A tryptophan near the target's N-terminus stood at the centre of this site, its broad ring surrounded by binder side chains. The target was an intradiol ring-cleavage dioxygenase domain-containing protein from Bradymonadales, and the binder was an 87-residue helical minibinder.

Target sequence: MSDHPDSRRRFLKWLGLAPGALLLLEAGCADSASNGASRDASSGDTSAGDTGADTSSPDASPSDTGAPDTALADAGADAGACEPTGSDVEGPFHLDGAPQRTVLADADEPGERIVIEGTVLGPDCRTPVAQANLDVWHADVEGNYHDDRTEYRLRGQVQTDAQGRYRFETIMPGRYPLGGSTRPAHIHFIVTKPGFVPLTTQLYFAGDPFLSPNDPCGSGCNSGDPTLIIDLEPGQGDISQQGRFDIVLRRS

Starting binder sequence: MENLSKKELKEEFAEKMKEAFKKMPEEELKKLRDKFFAGFMDEEGQELLRAAIAEMLKDPKGREIFEFALDNLSFNEMKQAIYEAFT

The predicted pose of the binder on its target:
């Protein structure tokens, strides 16, 4: 079932080829532009979120003037303490259509159970952003992503409440190799709310030995950004660990 | 080939893609990698990746592994193997 001809067709479309056009690769026609060849499904199947490709935007490390323009408005008070949450790359494994839910891992999902919670805030770091949508996905305990559009395993969409709060339960993501090394454990987020700049990012965990500068993703990823790294604390009951990830959006 | 686990097949596919990537001009490989990590494969990225796969297919073992991967790995598993092939 997992190796159905549909995966073959989706992969070829993702390469910009018509279904059944593999022979063009074998004949050395790979240098020809396939402008008009079937692009209908391949862009959708990349689930890399063609709309998310704007992660090439610089890190959300705010070097700009978040402070008011008034002279001596705040002799160094709290104006510089508030930073928007940094962005990070989407990667190729996002899927549209994940269900609204707060438990992303079924009871029998292998791995350590964790809870992530937090508050989505506006650029002042104080005003809650209600009804923001968090589209969340991550790899399983072995570092594999799942693309089943019926179960959406380890994927979900979560809404903030009236106080901008969100919470979801999942398992600790596995790490997977990249370029002869290993990426740090991470959870992908796309956070949206009309009136705010959409945020595509990745959440990381303090103490991971593969955080920047050891992250093989290099300058394309942002695993050295302190706004993306949280501590985990012991959880309760069936939850082994819990963490808090507050998210500060930019206004559009 | 039919006795490979999915994990072993992904590793073999990644290894053959890595061999093909080593034959690409460094600037083209960096451009492909940047597009791939960004999660956006525009026409240029597709063309670069198609060229790398064409190179892989010149090796009979690479061809065998690629055809078997197309039949036995999911789309995401194939993308994950390609991701693993970047250095």
């Amino acid at each position: 079932m997992s190796d159905h001809p549909d995966s073959r067709r989706r992969f070829l479309k993702w390469l910009g080829l018509a279904p059944g056009a593999l022979l063009l690769l074998e004949a050395g026609c790979a240098d020809s532009a396939s402008n008009g060849a079937s692009r209908d499904a391949s862009s959708g199947d990349t689930s890399a979120g063609d709309t998310g490709a704007d992660t090439s935007s610089p890190d959300a490390s705010p070097s700009d003037t978040g402070a008011p323009d008034t002279a001596l408005a705040d002799a160094g008070a709290d104006a510089g303490a508030c930073e928007p949450t940094g962005s990070d790359v989407e990667g190729p494994f996002h899927l549209d259509g994940a269900p609204q839910r707060t438990v992303l891992a079924d009871a029998d999902e292998p791995g350590e159970r964790i809870v992530i919670e937090g508050t989505v805030l506006g650029p002042d770091c104080r005003t809650p952003v209600a009804q923001a949508n968090l589209d969340v996905w991550h790899a399983d305990v072995e570092g594999n992503y799942h693309d089943d559009r019926t179960e959406y395993r380890l994927r979900g969409q979560v809404q903030t409440d009236a106080q901008g709060r969100y919470r979801f339960e999942t398992i600790m993501p596995g790490r997977y190799p990249l370029g002869g090394s290993t990426r740090p454990a991470h959870i992908h987020f796309i956070v949206t709310k009309p009136g705010f700049v959409p945020l595509t990012t990745q959440l990381y965990f303090a103490g991971d030995p593969f955080l920047s500068p050891n992250d093989p993703c290099g300058s394309g990823c942002n695993s050295g950004d302190p706004t993306l790294i949280i501590d985990l604390e012991p959880g309760q009951g069936d939850i082994s660990q819990q963490g808090r990830f507050d998210i500060v959006l930019r206004r559009s | 080939m039919e006795n490979l686990s999915k994990k072993e097949l992904k590793e073999e596919f990644a290894e053959k893609m890595k061999e093909a990537f080593k034959k690409m001009p460094e600037e083209e490989l960096k451009k492909l990698r940047d597009k791939f990590f960004a999660g956006f494969m525009d026409e240029e990225g597709q063309e670069l990746l198609r060229a790398a796969i064409a190179e892989m297919l010149k090796d009979p073992k690479g061809r065998e592994i690629f055809e078997f991967a197309l039949d036995n790995l999911s789309f995401n598993e194939m993308k994950q193997a390609i991701y693993e092939a970047f250095t």

Binder helices 2 to 5 gathered around target F11, W14 and L15, and helix 5 also reached the target loops bearing F93 and Y176. Each variant was made from the running best, initially the starting design. All structures and effects came from computation rather than experiment.

## Variant 1: F40L and R50N

Together, F40L and R50N left predicted affinity about the same. Binder loop position 40 had no lasting target contact with either side chain. In helix 3, asparagine kept the arginine's hydrogen bond to the target's L15 backbone and its packing against L17 and L25.

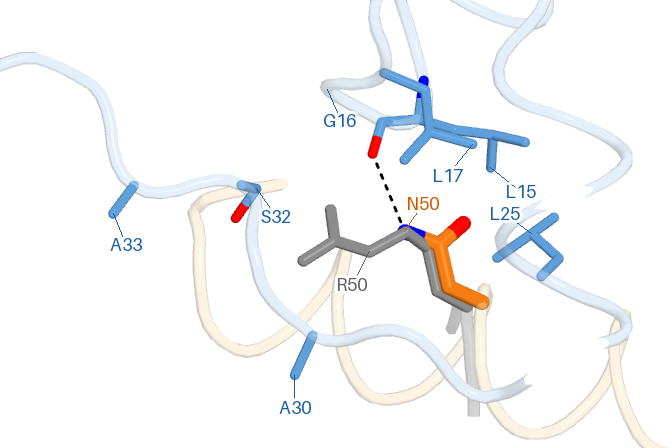
R50N, with the old side chain in gray, the new in orange, and target residues including L15, L17 and L25 in blue. Here and below, any dashes link polar atoms that lie close in one sampled model; some don't hold up in repeat predictions, and the text doesn't count them.

## Variant 2: R50L

Predicted affinity hardly moved with R50L. Leucine gave up the backbone hydrogen bond and lay against target L15, L17 and S34. Binder I53 also lost touch with target F11, and binder R63 lost its salt bridge to E26, apparently at little net cost.

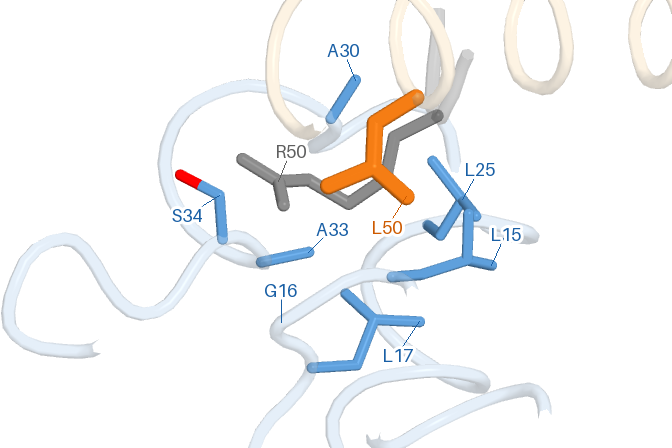
R50L beside target L15, L17, L25 and S34.

## Variant 3: A38L

A38L, in helix 2, made no real difference to predicted affinity. Alanine only grazed target V89, E90 and G91, and the larger leucine still only brushed E90 and G91. Elsewhere, binder Y83 came away from target F93.

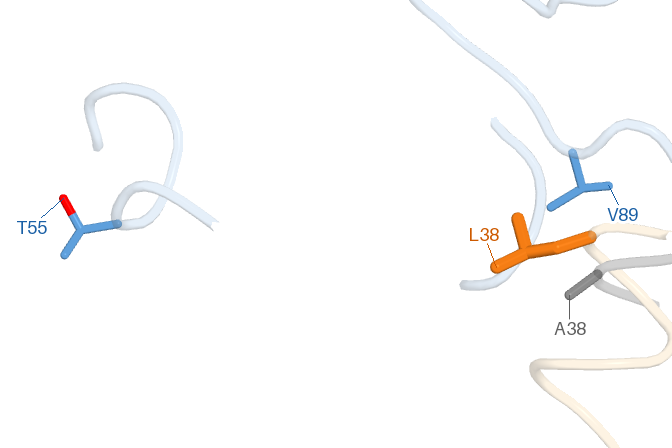
A38L with target T55 and V89.

## Variant 4: R50K

With R50K, predicted affinity stayed level. Lysine rested against target L15, L17 and L25 without the arginine's hydrogen bond. Taken with asparagine and leucine, it suggested that position 50 needed neither that bond nor a positive charge.

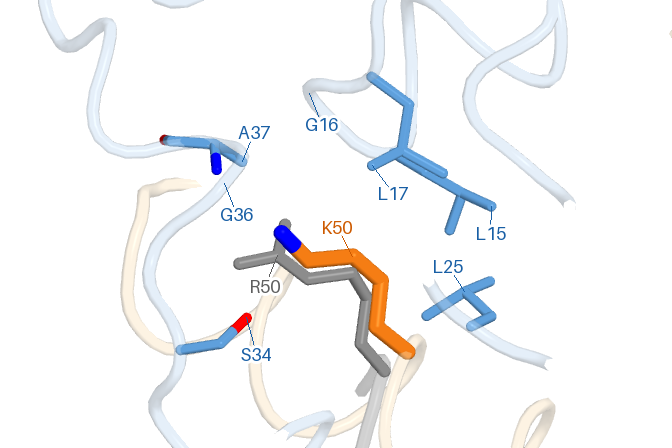
R50K near target L15, L17 and L25.

## Variant 5: L70I

The helix 4 mutation L70I roughly matched the running best in predicted affinity. Isoleucine, equal in size but differently branched, preserved the packing against target R8 and F11 and added L12, to no evident benefit.

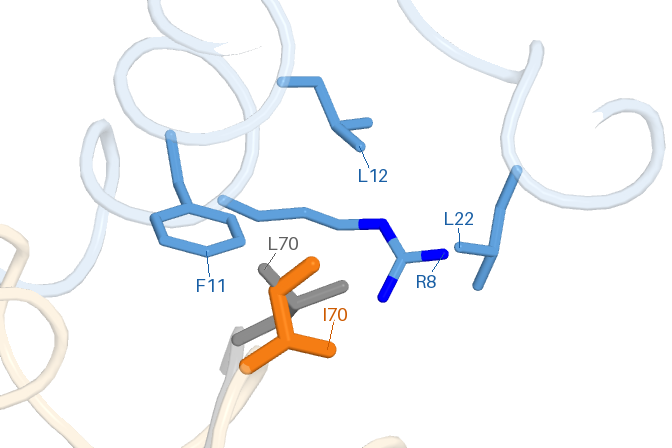
L70I among target R8, F11, L12 and L22.

## Variant 6: L70E

L70E also left predicted affinity essentially unchanged. Glutamate traded packing against target R8 and F11 for a salt bridge with R8, but sat near the like-charged E26. Binder R33 and N76 gained hydrogen bonds to the backbones of target C217 and Y145, respectively. The gains and losses may have cancelled.

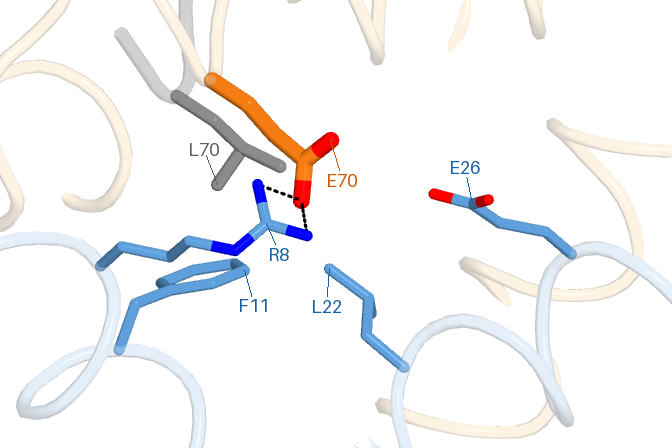
L70E with target R8, F11, L22 and E26.

## Variant 7: G39Q and L49Y

Predicted affinity was lower with G39Q and L49Y. In the binder loop, where glycine had scarcely met the target, glutamine packed against E90 and G91 and hydrogen-bonded to the G91 backbone. In helix 3, tyrosine retained leucine's contacts with target W14 and L15, while binder T87 newly touched G179.

These contacts did not explain the decline. Lost glycine flexibility or crowding by tyrosine were possible causes, but neither mutation was tried alone.

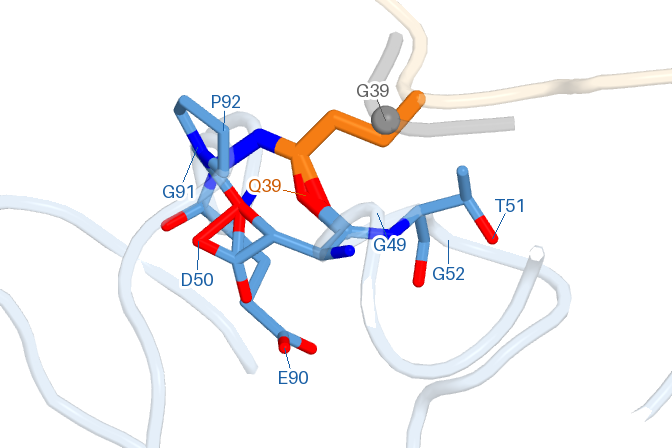
G39Q near target E90, G91 and P92.

## Variant 8: E67V

E67V, in helix 4, had little effect on predicted affinity. Glutamate had formed a salt bridge with target R8 while lying near the negative E26, which valine merely skimmed. Removing an attraction and a repulsion together probably came out even. The starting design remained the running best.

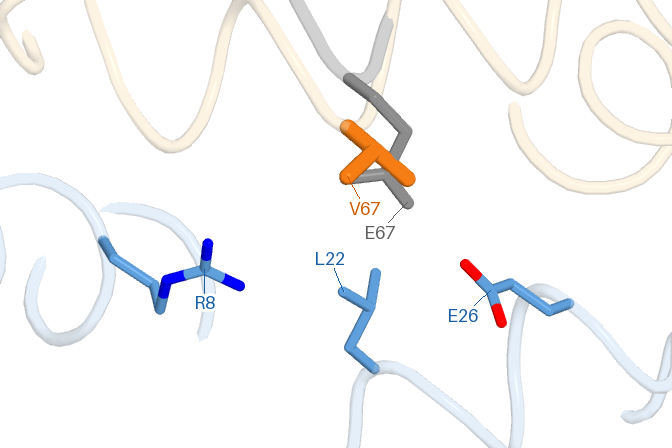
E67V with target R8, L22 and E26.

## Variant 9: F75E

F75E gave higher predicted affinity and became the running best. At the start of helix 5, phenylalanine had packed against target R10, F11 and W14. Glutamate let go of W14, kept the other packing and formed salt bridges with R10 and R149. Pairing with these arginines plausibly outweighed the nearby negative charge of target D147. Elsewhere, binder Y83 gained contact with target R183, and binder I53 lost F11.

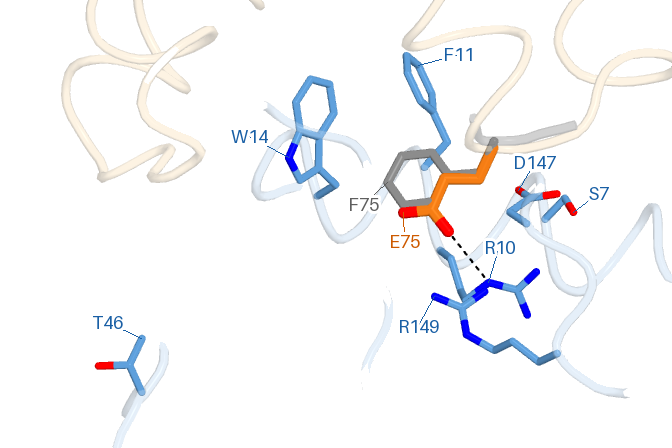
F75E among target R10, F11, W14, D147 and R149.

## Variant 10: N76R

Predicted affinity was far lower after N76R, the next position along helix 5. Arginine kept the asparagine's packing and backbone hydrogen bond with target D147 but lost F93, and the binder shifted on the target. Hydrogen bonds from binder K10 to target N144 and from binder N72 to target H4 disappeared, as did binder Y83's contact with P92. The long, charged side chain probably could not fit where asparagine had sat.

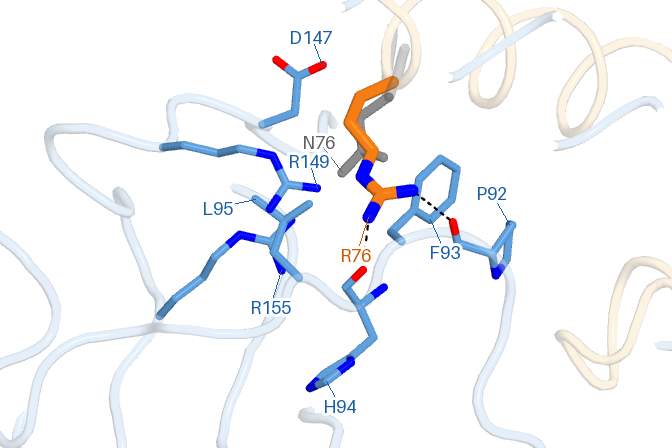
N76R with target F93, D147, R149 and R155.

## Variant 11: F37V

F37V, in helix 2, produced higher predicted affinity and was carried forward with F75E. Valine kept the backbone-to-backbone hydrogen bond with target G91 but lost the ring's contact with C217. The gains lay elsewhere: binder Y83 met target Y176, binder E84 met P177, and the backbone of binder F86 bonded to that of G179. A smaller residue may have let the binder's C-terminal end settle against this loop.

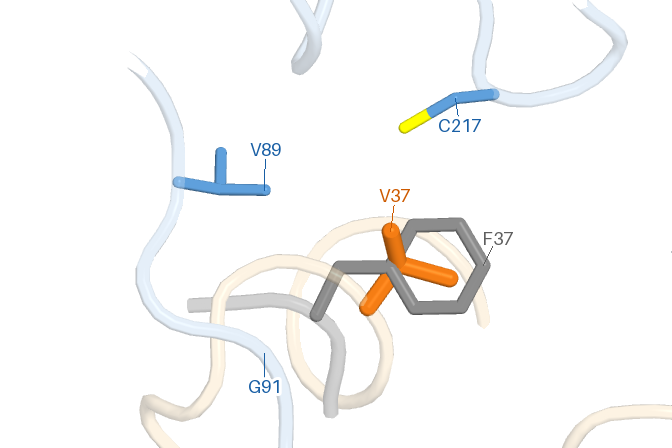
F37V beside target V89, G91 and C217.

## Variant 12: Q80T and Y83I

Combining Q80T and Y83I in helix 5 left predicted affinity about where it was, and neither was kept. Glutamine had packed against target F93 and N144 and hydrogen-bonded to the backbones of G143 and Y145, whereas threonine hardly reached the surface. Isoleucine held the tyrosine's contacts with target F93, Y176 and L178, though not P92, and binder L57 gained contact with E26. Why the losses cost so little was unclear.

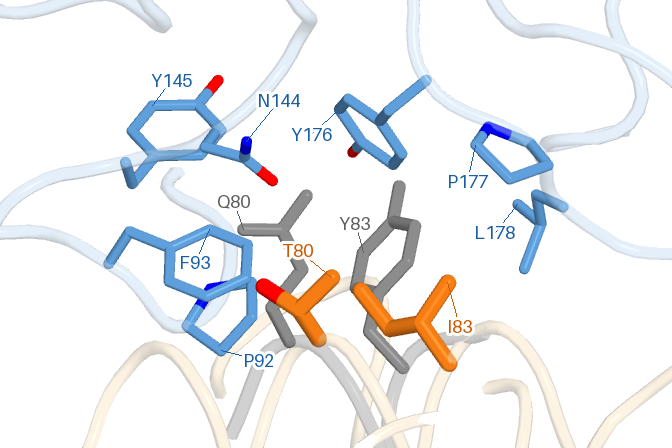
Q80T and Y83I with target P92, F93, N144, Y176 and L178.

## Variant 13: R63K and Y83A

With R63K and Y83A, predicted affinity was higher, and both joined the running best. In helix 4, lysine preserved the salt bridge to target E26 without the arginine's packing. Alanine surrendered the tyrosine's contacts with target P92, F93, Y176 and L178, but its backbone hydrogen-bonded to that of G179.

Binder V37, L57 and I82 also gained packing against target C217, E26 and W14, respectively. Removing the ring may have allowed a closer fit, although the contributions of the two mutations could not be separated.

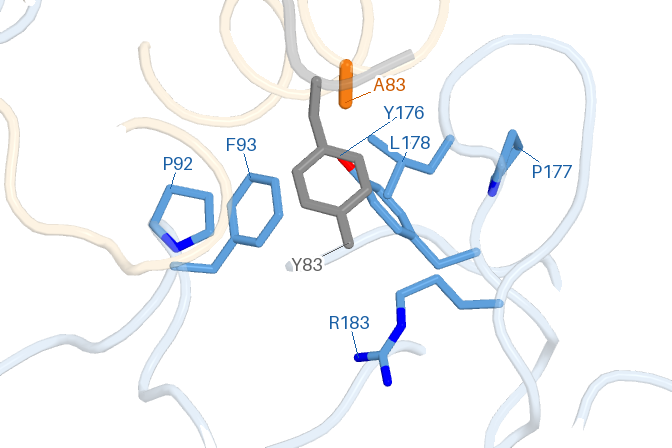
Y83A with target P92, F93, Y176 and L178.

## Variant 14: Q80Y

Q80Y resulted in much lower predicted affinity. Tyrosine lay against target Y176 and P177, abandoning glutamine's packing with F93 and N144 and its hydrogen bond to the Y145 backbone. Binder V37 lost target C217, and binder A38 lost its backbone bond to G91. Since threonine had been tolerated here, albeit alongside Y83I, the ring's bulk seemed a likelier cause than the missing glutamine contacts alone.

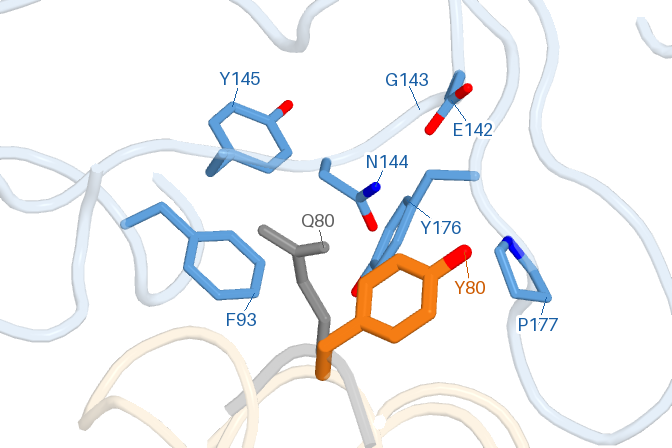
Q80Y among target F93, N144, Y145, Y176 and P177.

## Variant 15: E75F

The reversion E75F had lower predicted affinity than the running best. Phenylalanine packed against target S7, R10, F11 and W14 and made a backbone hydrogen bond to S7, but the R10 salt bridge and the backbone bond to D147 were gone. Binder R50 gained a hydrogen bond to target A30 and binder I53 regained F11, while binder A38 lost its bond to G91. As in variant 9, charge pairing appeared to suit this position better than aromatic packing.

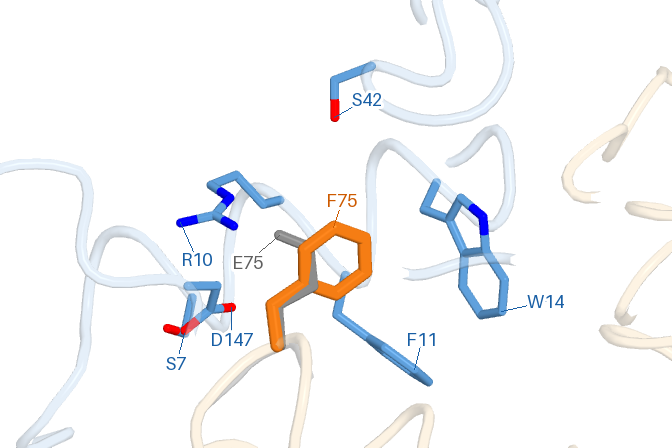
E75F with target S7, R10, F11, W14 and D147.

## The final design and the target's preferences

The overall best was variant 13, carrying F37V, R63K, F75E and Y83A. Its predicted affinity was far higher than that of the starting design, and its interface was modelled with confidence.

Final binder sequence: MENLSKKELKEEFAEKMKEAFKKMPEEELKKLRDKFVAGFMDEEGQELLRAAIAEMLKDPKGKEIFEFALDNLSENEMKQAIAEAFT

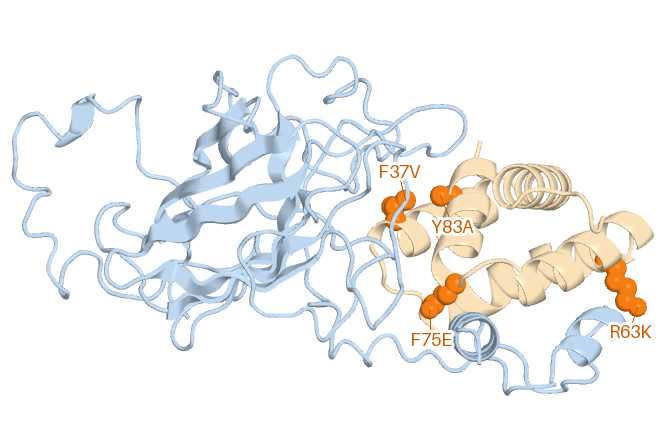
The final complex, with the target in pale blue, the binder in pale orange and the side chains that differ from the start as orange spheres.

The predictions favored a hydrophobic core around target F11, W14 and L15, supplied by binder F36, M41, L49, I53, F66, L70, M78 and I82, though most of these were never varied. Complementary charges bordered it, with binder K63, D71 and E75 pairing with target E26, R8 and R10, respectively. The acid at position 75 had the firmest support, having been tested in both directions.

Against the target's loops, the predictions favored modest side chains and backbone hydrogen bonds: valine at binder position 37, asparagine at 76, glutamine or perhaps threonine at 80, and alanine at 83 when paired with K63. Positions 38, 50, 67 and 70 tolerated the changes tried without benefit. The choices to avoid, by these predictions, were phenylalanine at 37 or 75, the combination of G39Q and L49Y, and above all arginine at 76 or tyrosine at 80, next to target F93.